A binder to this bacterial WYL domain containing protein faces a chemically mixed site, where strands and loops expose aromatic and aliphatic side chains beside charged and polar ones. The problem is to cover the oily groups without leaving the polar groups buried and unpaired.

Target sequence: MIPKTREEAIQRLSANLCEVVFRKKTTGDVRQMECTLDPQHMPIGTFQSLGNLDRYELQSDIVPVWDTGKSAWRSFDIKTVLNFDVISE

Starting binder, a helical miniprotein of 90 residues: HFDAKRIDDLLKNAGYNSSIPMQAVLLGVSYVAEDPKNYEEVLKTMRRAVRKGYPAAKEALKAFKGMFPDQLGISDEELAELNAADEKLQ

Every structure and effect here is computed, and none is confirmed by experiment. Each mutant is built from and compared with the reference, the best design so far. Edited residues always belong to the binder.

## Mutant 1

The edits are Pro21 to Ile, Leu26 to Tyr and Val29 to Arg, all in helix 2. Leu26 lies against target Leu53, Tyr56 and Pro64, while Pro21 grazes target Phe47 and Val29 grazes target Ile62. The result is a large predicted loss, with no reliable placement on the target. Tyrosine may fit poorly in leucine's space, though any of the edits could be responsible.

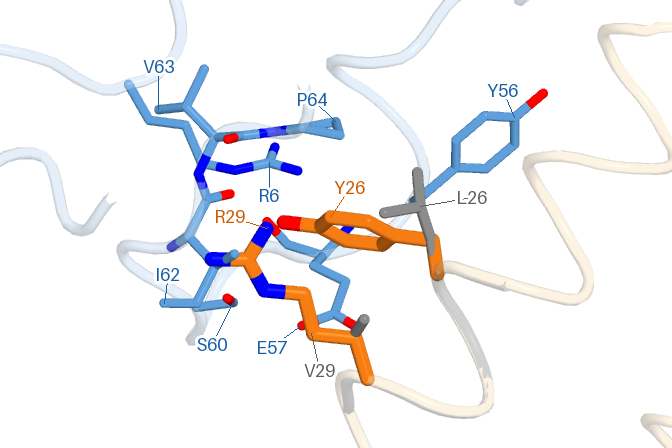
Leu26 to Tyr and Val29 to Arg, overlaid on the reference pose near target Tyr56, Ile62 and Pro64, with old side chains gray, new ones orange and target residues blue. The close-ups each come from a single predicted structure, whose polar contacts are dashed; the text goes by what most predictions agree on, which may be fewer bonds.

## Mutant 2

Helix 4 takes Glu59 to Gln, Ala63 to Gly and Asp70 to Ala. Glu59 brushes target Phe47 and Ala63 rests on target Trp73. Asp70 forms salt bridges with target Lys24 and Arg31 and hydrogen bonds with target Thr26. The set is predicted to be very harmful, and the pose becomes uncertain. Losing a carboxylate and a helix-stabilizing methyl group could both contribute.

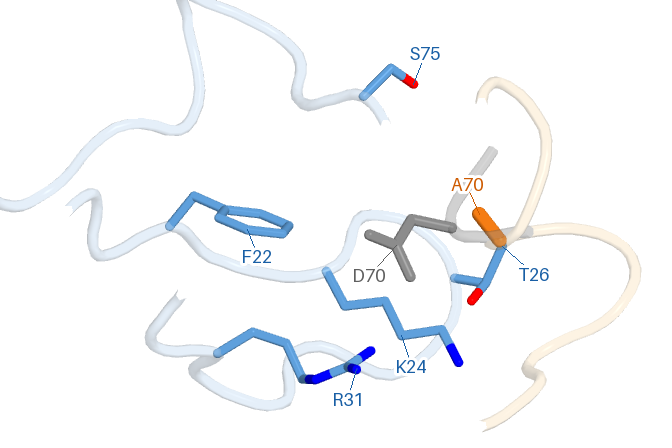
Asp70 to Ala, overlaid on the reference pose near target Lys24, Thr26 and Arg31.

## Mutant 3

This mutant combines Ala63 to Tyr, Phe68 to Trp and Leu79 to Met. Ala63 meets target Trp73; Phe68 and Leu79 only skim target Ser75 and Arg74, respectively. A large predicted loss follows, without a trustworthy complex. Position 63 may lack room for a ring.

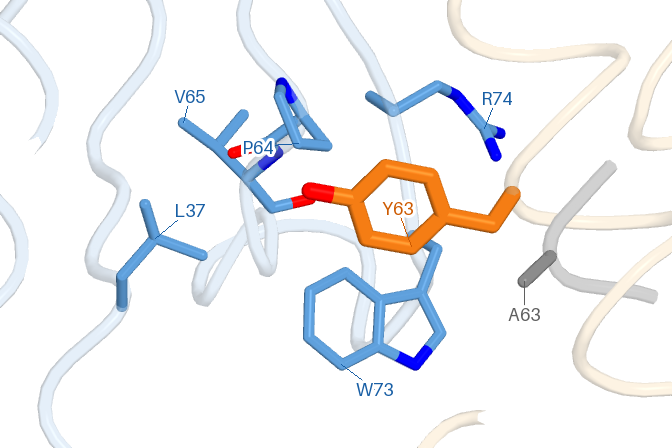
Ala63 to Tyr, overlaid on the reference pose near target Pro64 and Trp73.

## Mutant 4

The edits are Pro21 to Ala, Met22 to Phe and Met67 to Ile. Pro21 grazes target Phe47, and Met22 touches target Phe47, Leu50 and Trp73. Met67 covers target Pro64 and Trp73, with a backbone hydrogen bond to target Ser75.

The predicted gain is large, and this mutant becomes the reference. Binder Phe22 contacts target Phe47, Gln48, Ser49 and Trp73. Ile67 keeps the Pro64 contact and the Ser75 bond. Binder Ser18, Ala21, Val25 and Ala60 now all close around target Phe47. Better enclosure of that ring is a plausible cause, although no single edit can claim it.

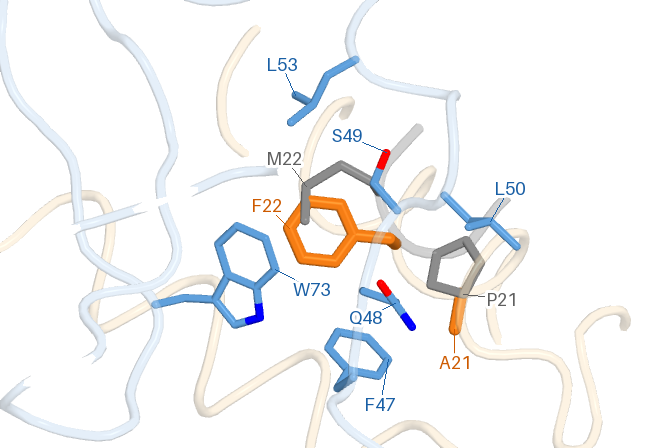
Met22 to Phe and Pro21 to Ala beside target Phe47, Gln48, Ser49 and Trp73.

## Mutant 5

Here the edits are Phe22 to Tyr, Glu59 to Ala and Leu79 to Glu. Binder Phe22 sits among target Phe47, Gln48, Ser49 and Trp73, Glu59 now leans on target Phe47, and Leu79 skims target Arg74. Together they are predicted to be very harmful, leaving no credible pose. The added hydroxyl might be buried without a partner, and alanine may uncover part of Phe47.

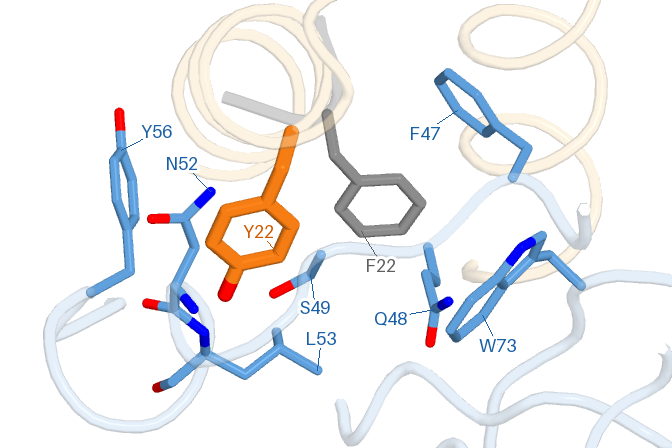
Phe22 to Tyr, overlaid on the reference pose near target Phe47 and Trp73.

## Mutant 6

Leu26 to Met and Val29 to Leu accompany Ala63 to Arg. Leu26 contacts target Leu53 and Tyr56, Val29 brushes target Leu58, and Ala63 adjoins target Phe47 and Trp73. The predicted loss is large and the docking unresolved. A long, charged arginine probably suits alanine's small aromatic niche poorly.

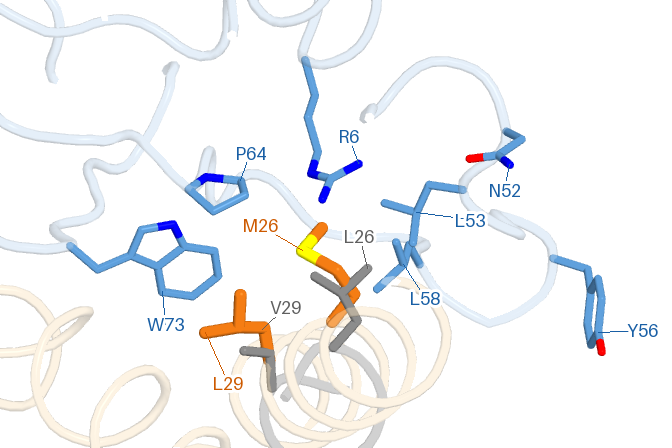
Leu26 to Met and Val29 to Leu near target Leu53, Tyr56 and Leu58.

## Mutant 7

The edits are Leu26 to Val, Ser30 to Lys and Glu59 to Gln. The old residues touch, in order, target Leu53 and Tyr56, target Leu58 lightly, and target Phe47. This is predicted to be strongly harmful, with no dependable binding mode. Valine is shorter and less helix-friendly than leucine, which may matter.

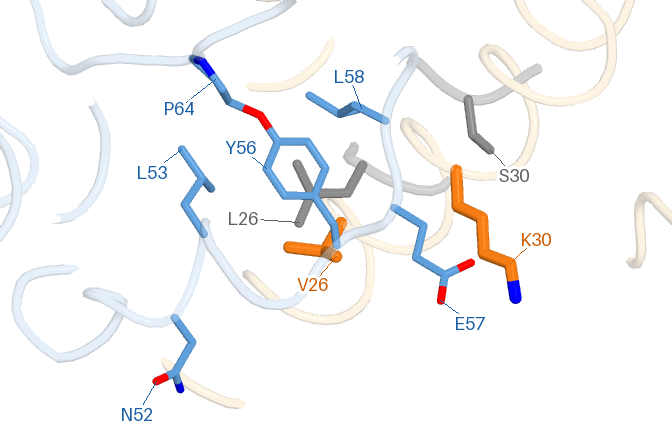
Leu26 to Val and Ser30 to Lys near target Leu53, Tyr56 and Leu58.

## Mutant 8

This mutant carries Ser18 to Asn, Ser19 to Gln and Ala56 to Leu. Ser18 touches target Phe47, Ser19 hydrogen bonds to target Asn52, and Ala56 grazes Phe47. The combination is predicted to be harmless but no better, so the reference stays. Asn18 keeps its contact, Gln19 only skims the neighboring target loop, and Leu56 makes no lasting contact. The Asn52 bond appears dispensable.

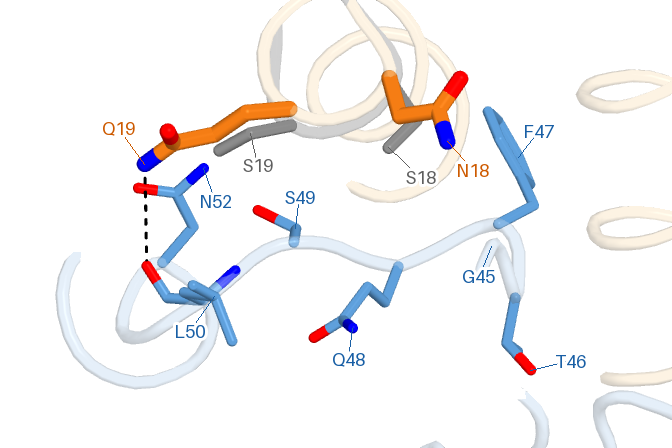
Ser19 to Gln and Ser18 to Asn beside target Phe47, Gln48 and Asn52.

## Mutant 9

The edits are Gln23 to Asp, Pro36 to Ser and Gly66 to Ser. Gln23 brushes target Asn52 and Tyr56, Pro36 has no regular partner, and Gly66 brushes target Trp73 and Arg74. A large predicted loss comes with an uncertain pose. Such light contacts do not explain it.

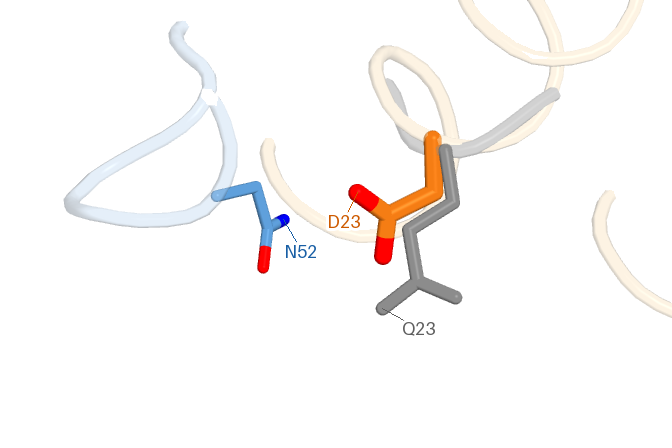
Gln23 to Asp, overlaid on the reference pose near target Asn52.

## Mutant 10

Helix 4 receives Glu59 to Ser, Ile67 to Met and Phe68 to Met. Glu59 touches target Phe47, Ile67 meets target Pro64 and Ser75, and Phe68 has no consistent contact. The outcome is a plain predicted loss. Ser59 still reaches Phe47, Met67 adds target Trp73 and Arg74, and Met68 stays unengaged. Wider contact is evidently not enough; isoleucine's more rigid shape may fit better.

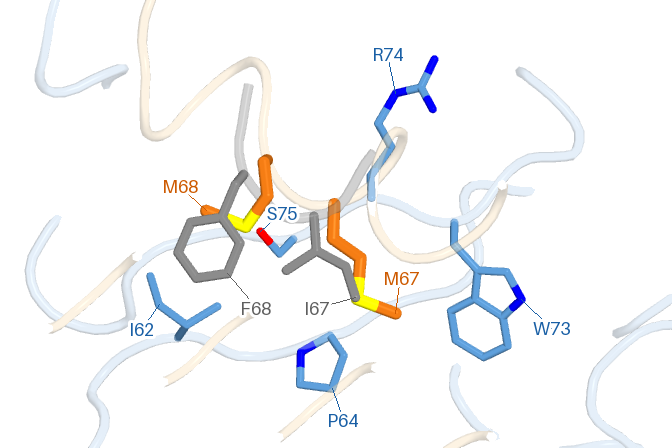
Ile67 to Met and Phe68 to Met near target Pro64, Trp73 and Ser75.

## Mutant 11

The edits are Ser30 to Asn, Glu59 to Tyr and Ala60 to Val. Ser30 grazes target Leu58, and the other two lie against target Phe47. They are predicted to be very harmful. Asn30 reaches target Gln59 and Tyr59 holds Phe47, but Val60 hardly meets that ring. Binder Val25 and Ala63 lose it, and binder Phe22 loses target Ser49. Added bulk probably disturbs the enclosure.

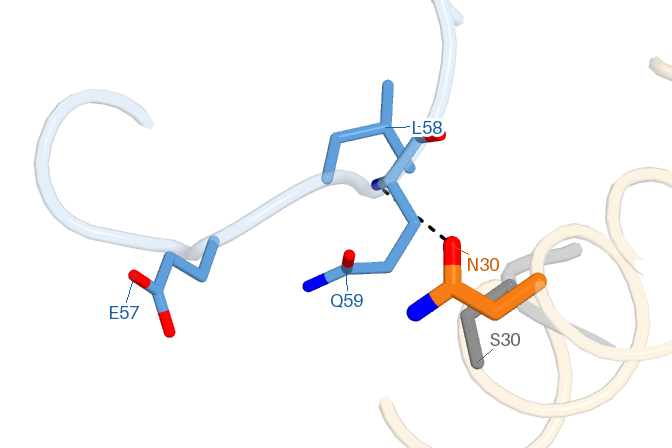
Ser30 to Asn near target Leu58 and Gln59.

## Mutant 12

Ile20 to Val joins Ala63 to Ser and Asp76 to Pro. Ile20 has no regular contact, Ala63 adjoins target Phe47 and Trp73, and Asp76 pairs with target Lys70. The predicted loss is large, and no placement is convincing. Serine brings polarity between the rings, while proline removes a salt bridge and may distort helix 5.

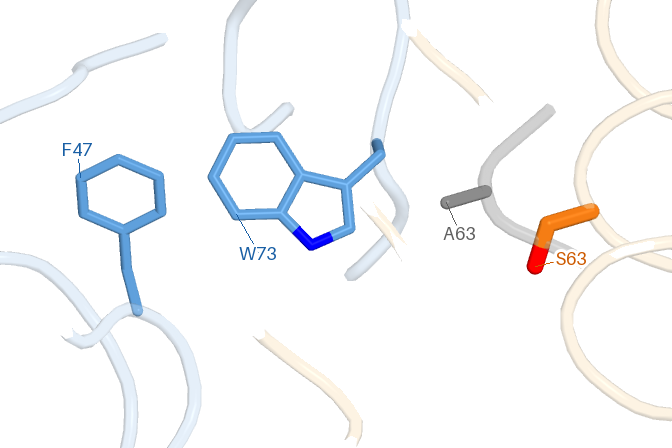
Ala63 to Ser beside target Phe47 and Trp73.

## Mutant 13

The edits are Tyr16 to Lys, Phe22 to Met and Ile67 to Met. Tyr16, in a loop, is unengaged; Phe22 spans target Phe47, Gln48, Ser49 and Trp73; Ile67 meets target Pro64 and Ser75. The effect is a large predicted loss. Lys16 finds no partner, both methionines resume their starting contacts, and binder Val25 leaves Phe47, though binder Leu26 regains Pro64. Ala21 thus seems insufficient for the earlier gain.

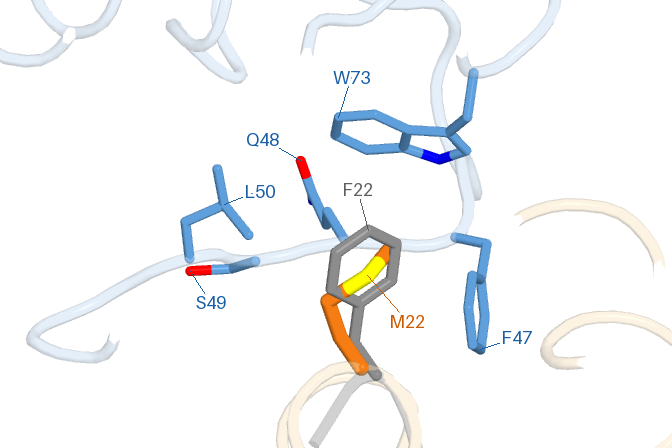
Phe22 to Met among target Phe47, Leu50 and Trp73.

## Mutant 14

This mutant has Ala33 to Gly, Ala60 to Asp and Leu72 to Tyr. Ala33 skims target Gln59 and Ser60, Ala60 rests on target Phe47, and Leu72 skims target Thr26. It is predicted to be severely harmful, with the pose in doubt. Burying a charge against Phe47 is one likely cost.

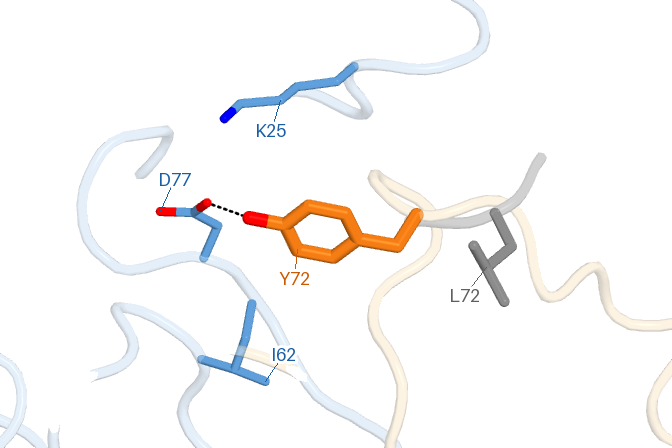
Leu72 to Tyr near target Lys25, Ile62 and Asp77.

## Mutant 15

The edits are Asn38 to Tyr, Pro69 to Ala and Ala85 to Glu, in helices 3, 4 and 5. None of the old residues steadily touches the target. The set is predicted to be very helpful and becomes the reference. The new residues make no steady contact either, so contacts cannot explain the gain. Removing proline might relax helix 4, but that is conjecture.

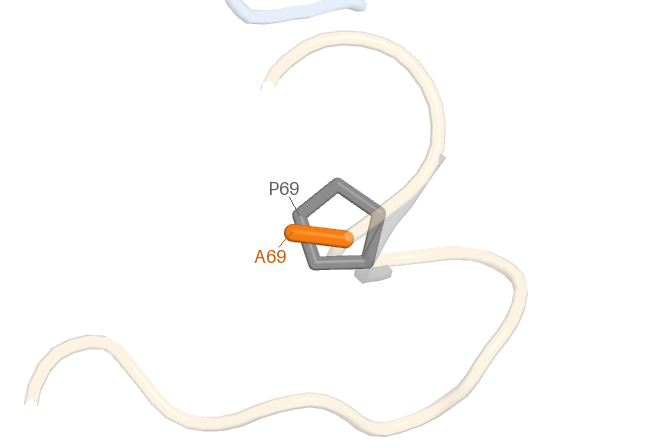
Pro69 to Ala, with no target residue close enough to draw.

## Mutant 16

Helix 4 takes Glu59 to Phe, Asp70 to Gln and Gln71 to Tyr. Glu59 touches target Phe47. Asp70 meets target Lys24 and bonds through its backbone to target Thr26, while Gln71 meets target Ile62 and hydrogen bonds to target Ser75.

A large predicted loss results. Gln70 keeps its partners and adds target Phe22, and Tyr71 trades the Ser75 bond for bonds to the backbone of target Phe76 and Asp77. Phe59 only grazes Phe47, which binder Ser18 and Ala21 lose. The new contacts apparently fail to offset a looser hold on that ring.

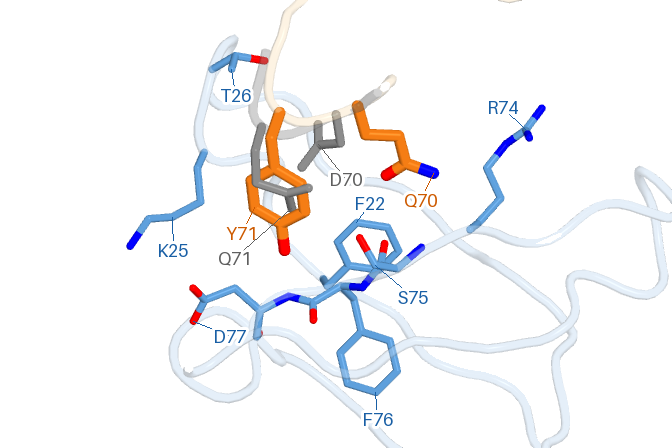
Asp70 to Gln and Gln71 to Tyr near target Phe22, Ser75, Phe76 and Asp77.

## Mutant 17

The edits are Ser18 to Asp, Leu26 to Ile and Asp70 to Asn. The old residues touch, in order, target Phe47, target Leu53 and Tyr56, and target Lys24 and Thr26. The mutant is predicted to be very harmful. All those contacts persist, and Asn70 adds a bond to the backbone of target Ser75. However, binder Phe22, Val25 and Ala33 lose target Gln48, Phe47 and Ser60, respectively, suggesting that helix 2 shifts. Removing the charge beside Lys24 may also contribute.

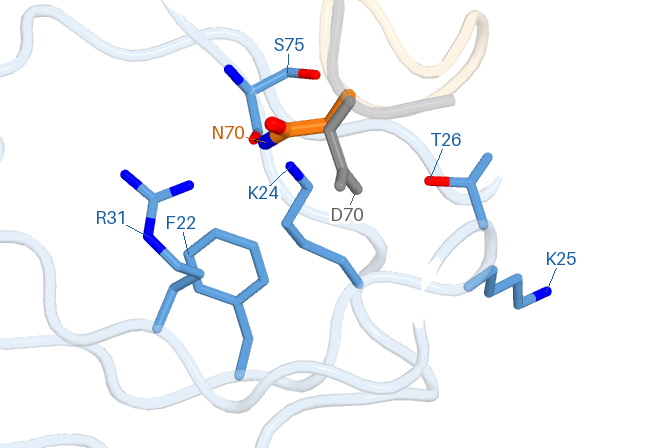
Asp70 to Asn near target Lys24, Thr26 and Ser75.

## What the target asks of a binder

The best design is mutant 15, which carries the edits of mutant 4 and is a large predicted gain over the start, with a confidently modelled interface.

Its sequence: HFDAKRIDDLLKNAGYNSSIAFQAVLLGVSYVAEDPKYYEEVLKTMRRAVRKGYPAAKEALKAFKGIFADQLGISDEELAELNAEDEKLQ

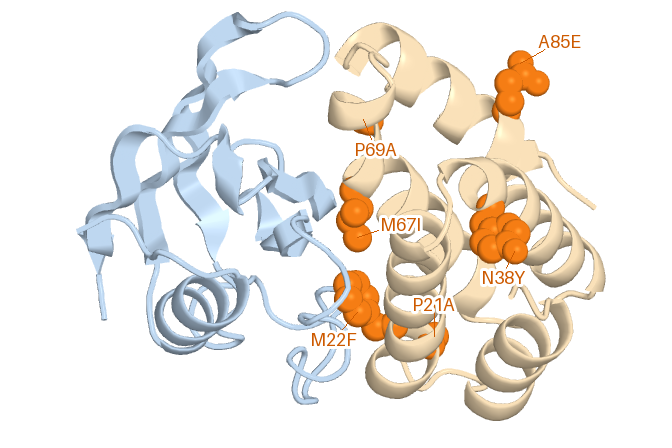
The whole final complex, target pale blue and binder pale orange, with side chains that differ from the start as orange spheres.

The predictions favor enclosing target Phe47 and Trp73 between helices 2 and 4. Binder Phe22 contacts both rings, supported by small nonpolar Ala21, Val25, Ala60 and Ala63, with Ser18 and Glu59 also against Phe47. Binder Leu26 covers target Leu53 and Tyr56, and Ile67 covers target Pro64. At the polar edge, the favored residues are Asp70 beside target Lys24 and Thr26, Gln71 bonding to target Ser75, and Asp76 pairing with target Lys70 and Arg74.

The predictions argue against bulk or charge at binder positions 60 and 63. Every mutant that replaces Phe22, Leu26, Glu59, Ala63 or Asp70 is a predicted loss, even with a close chemical relative, whereas Asn18 and Gln19 are tolerated. Tyr38, Ala69 and Glu85 are worth keeping together despite lying off the interface. Because the edits always come in groups, each single-position preference remains an inference.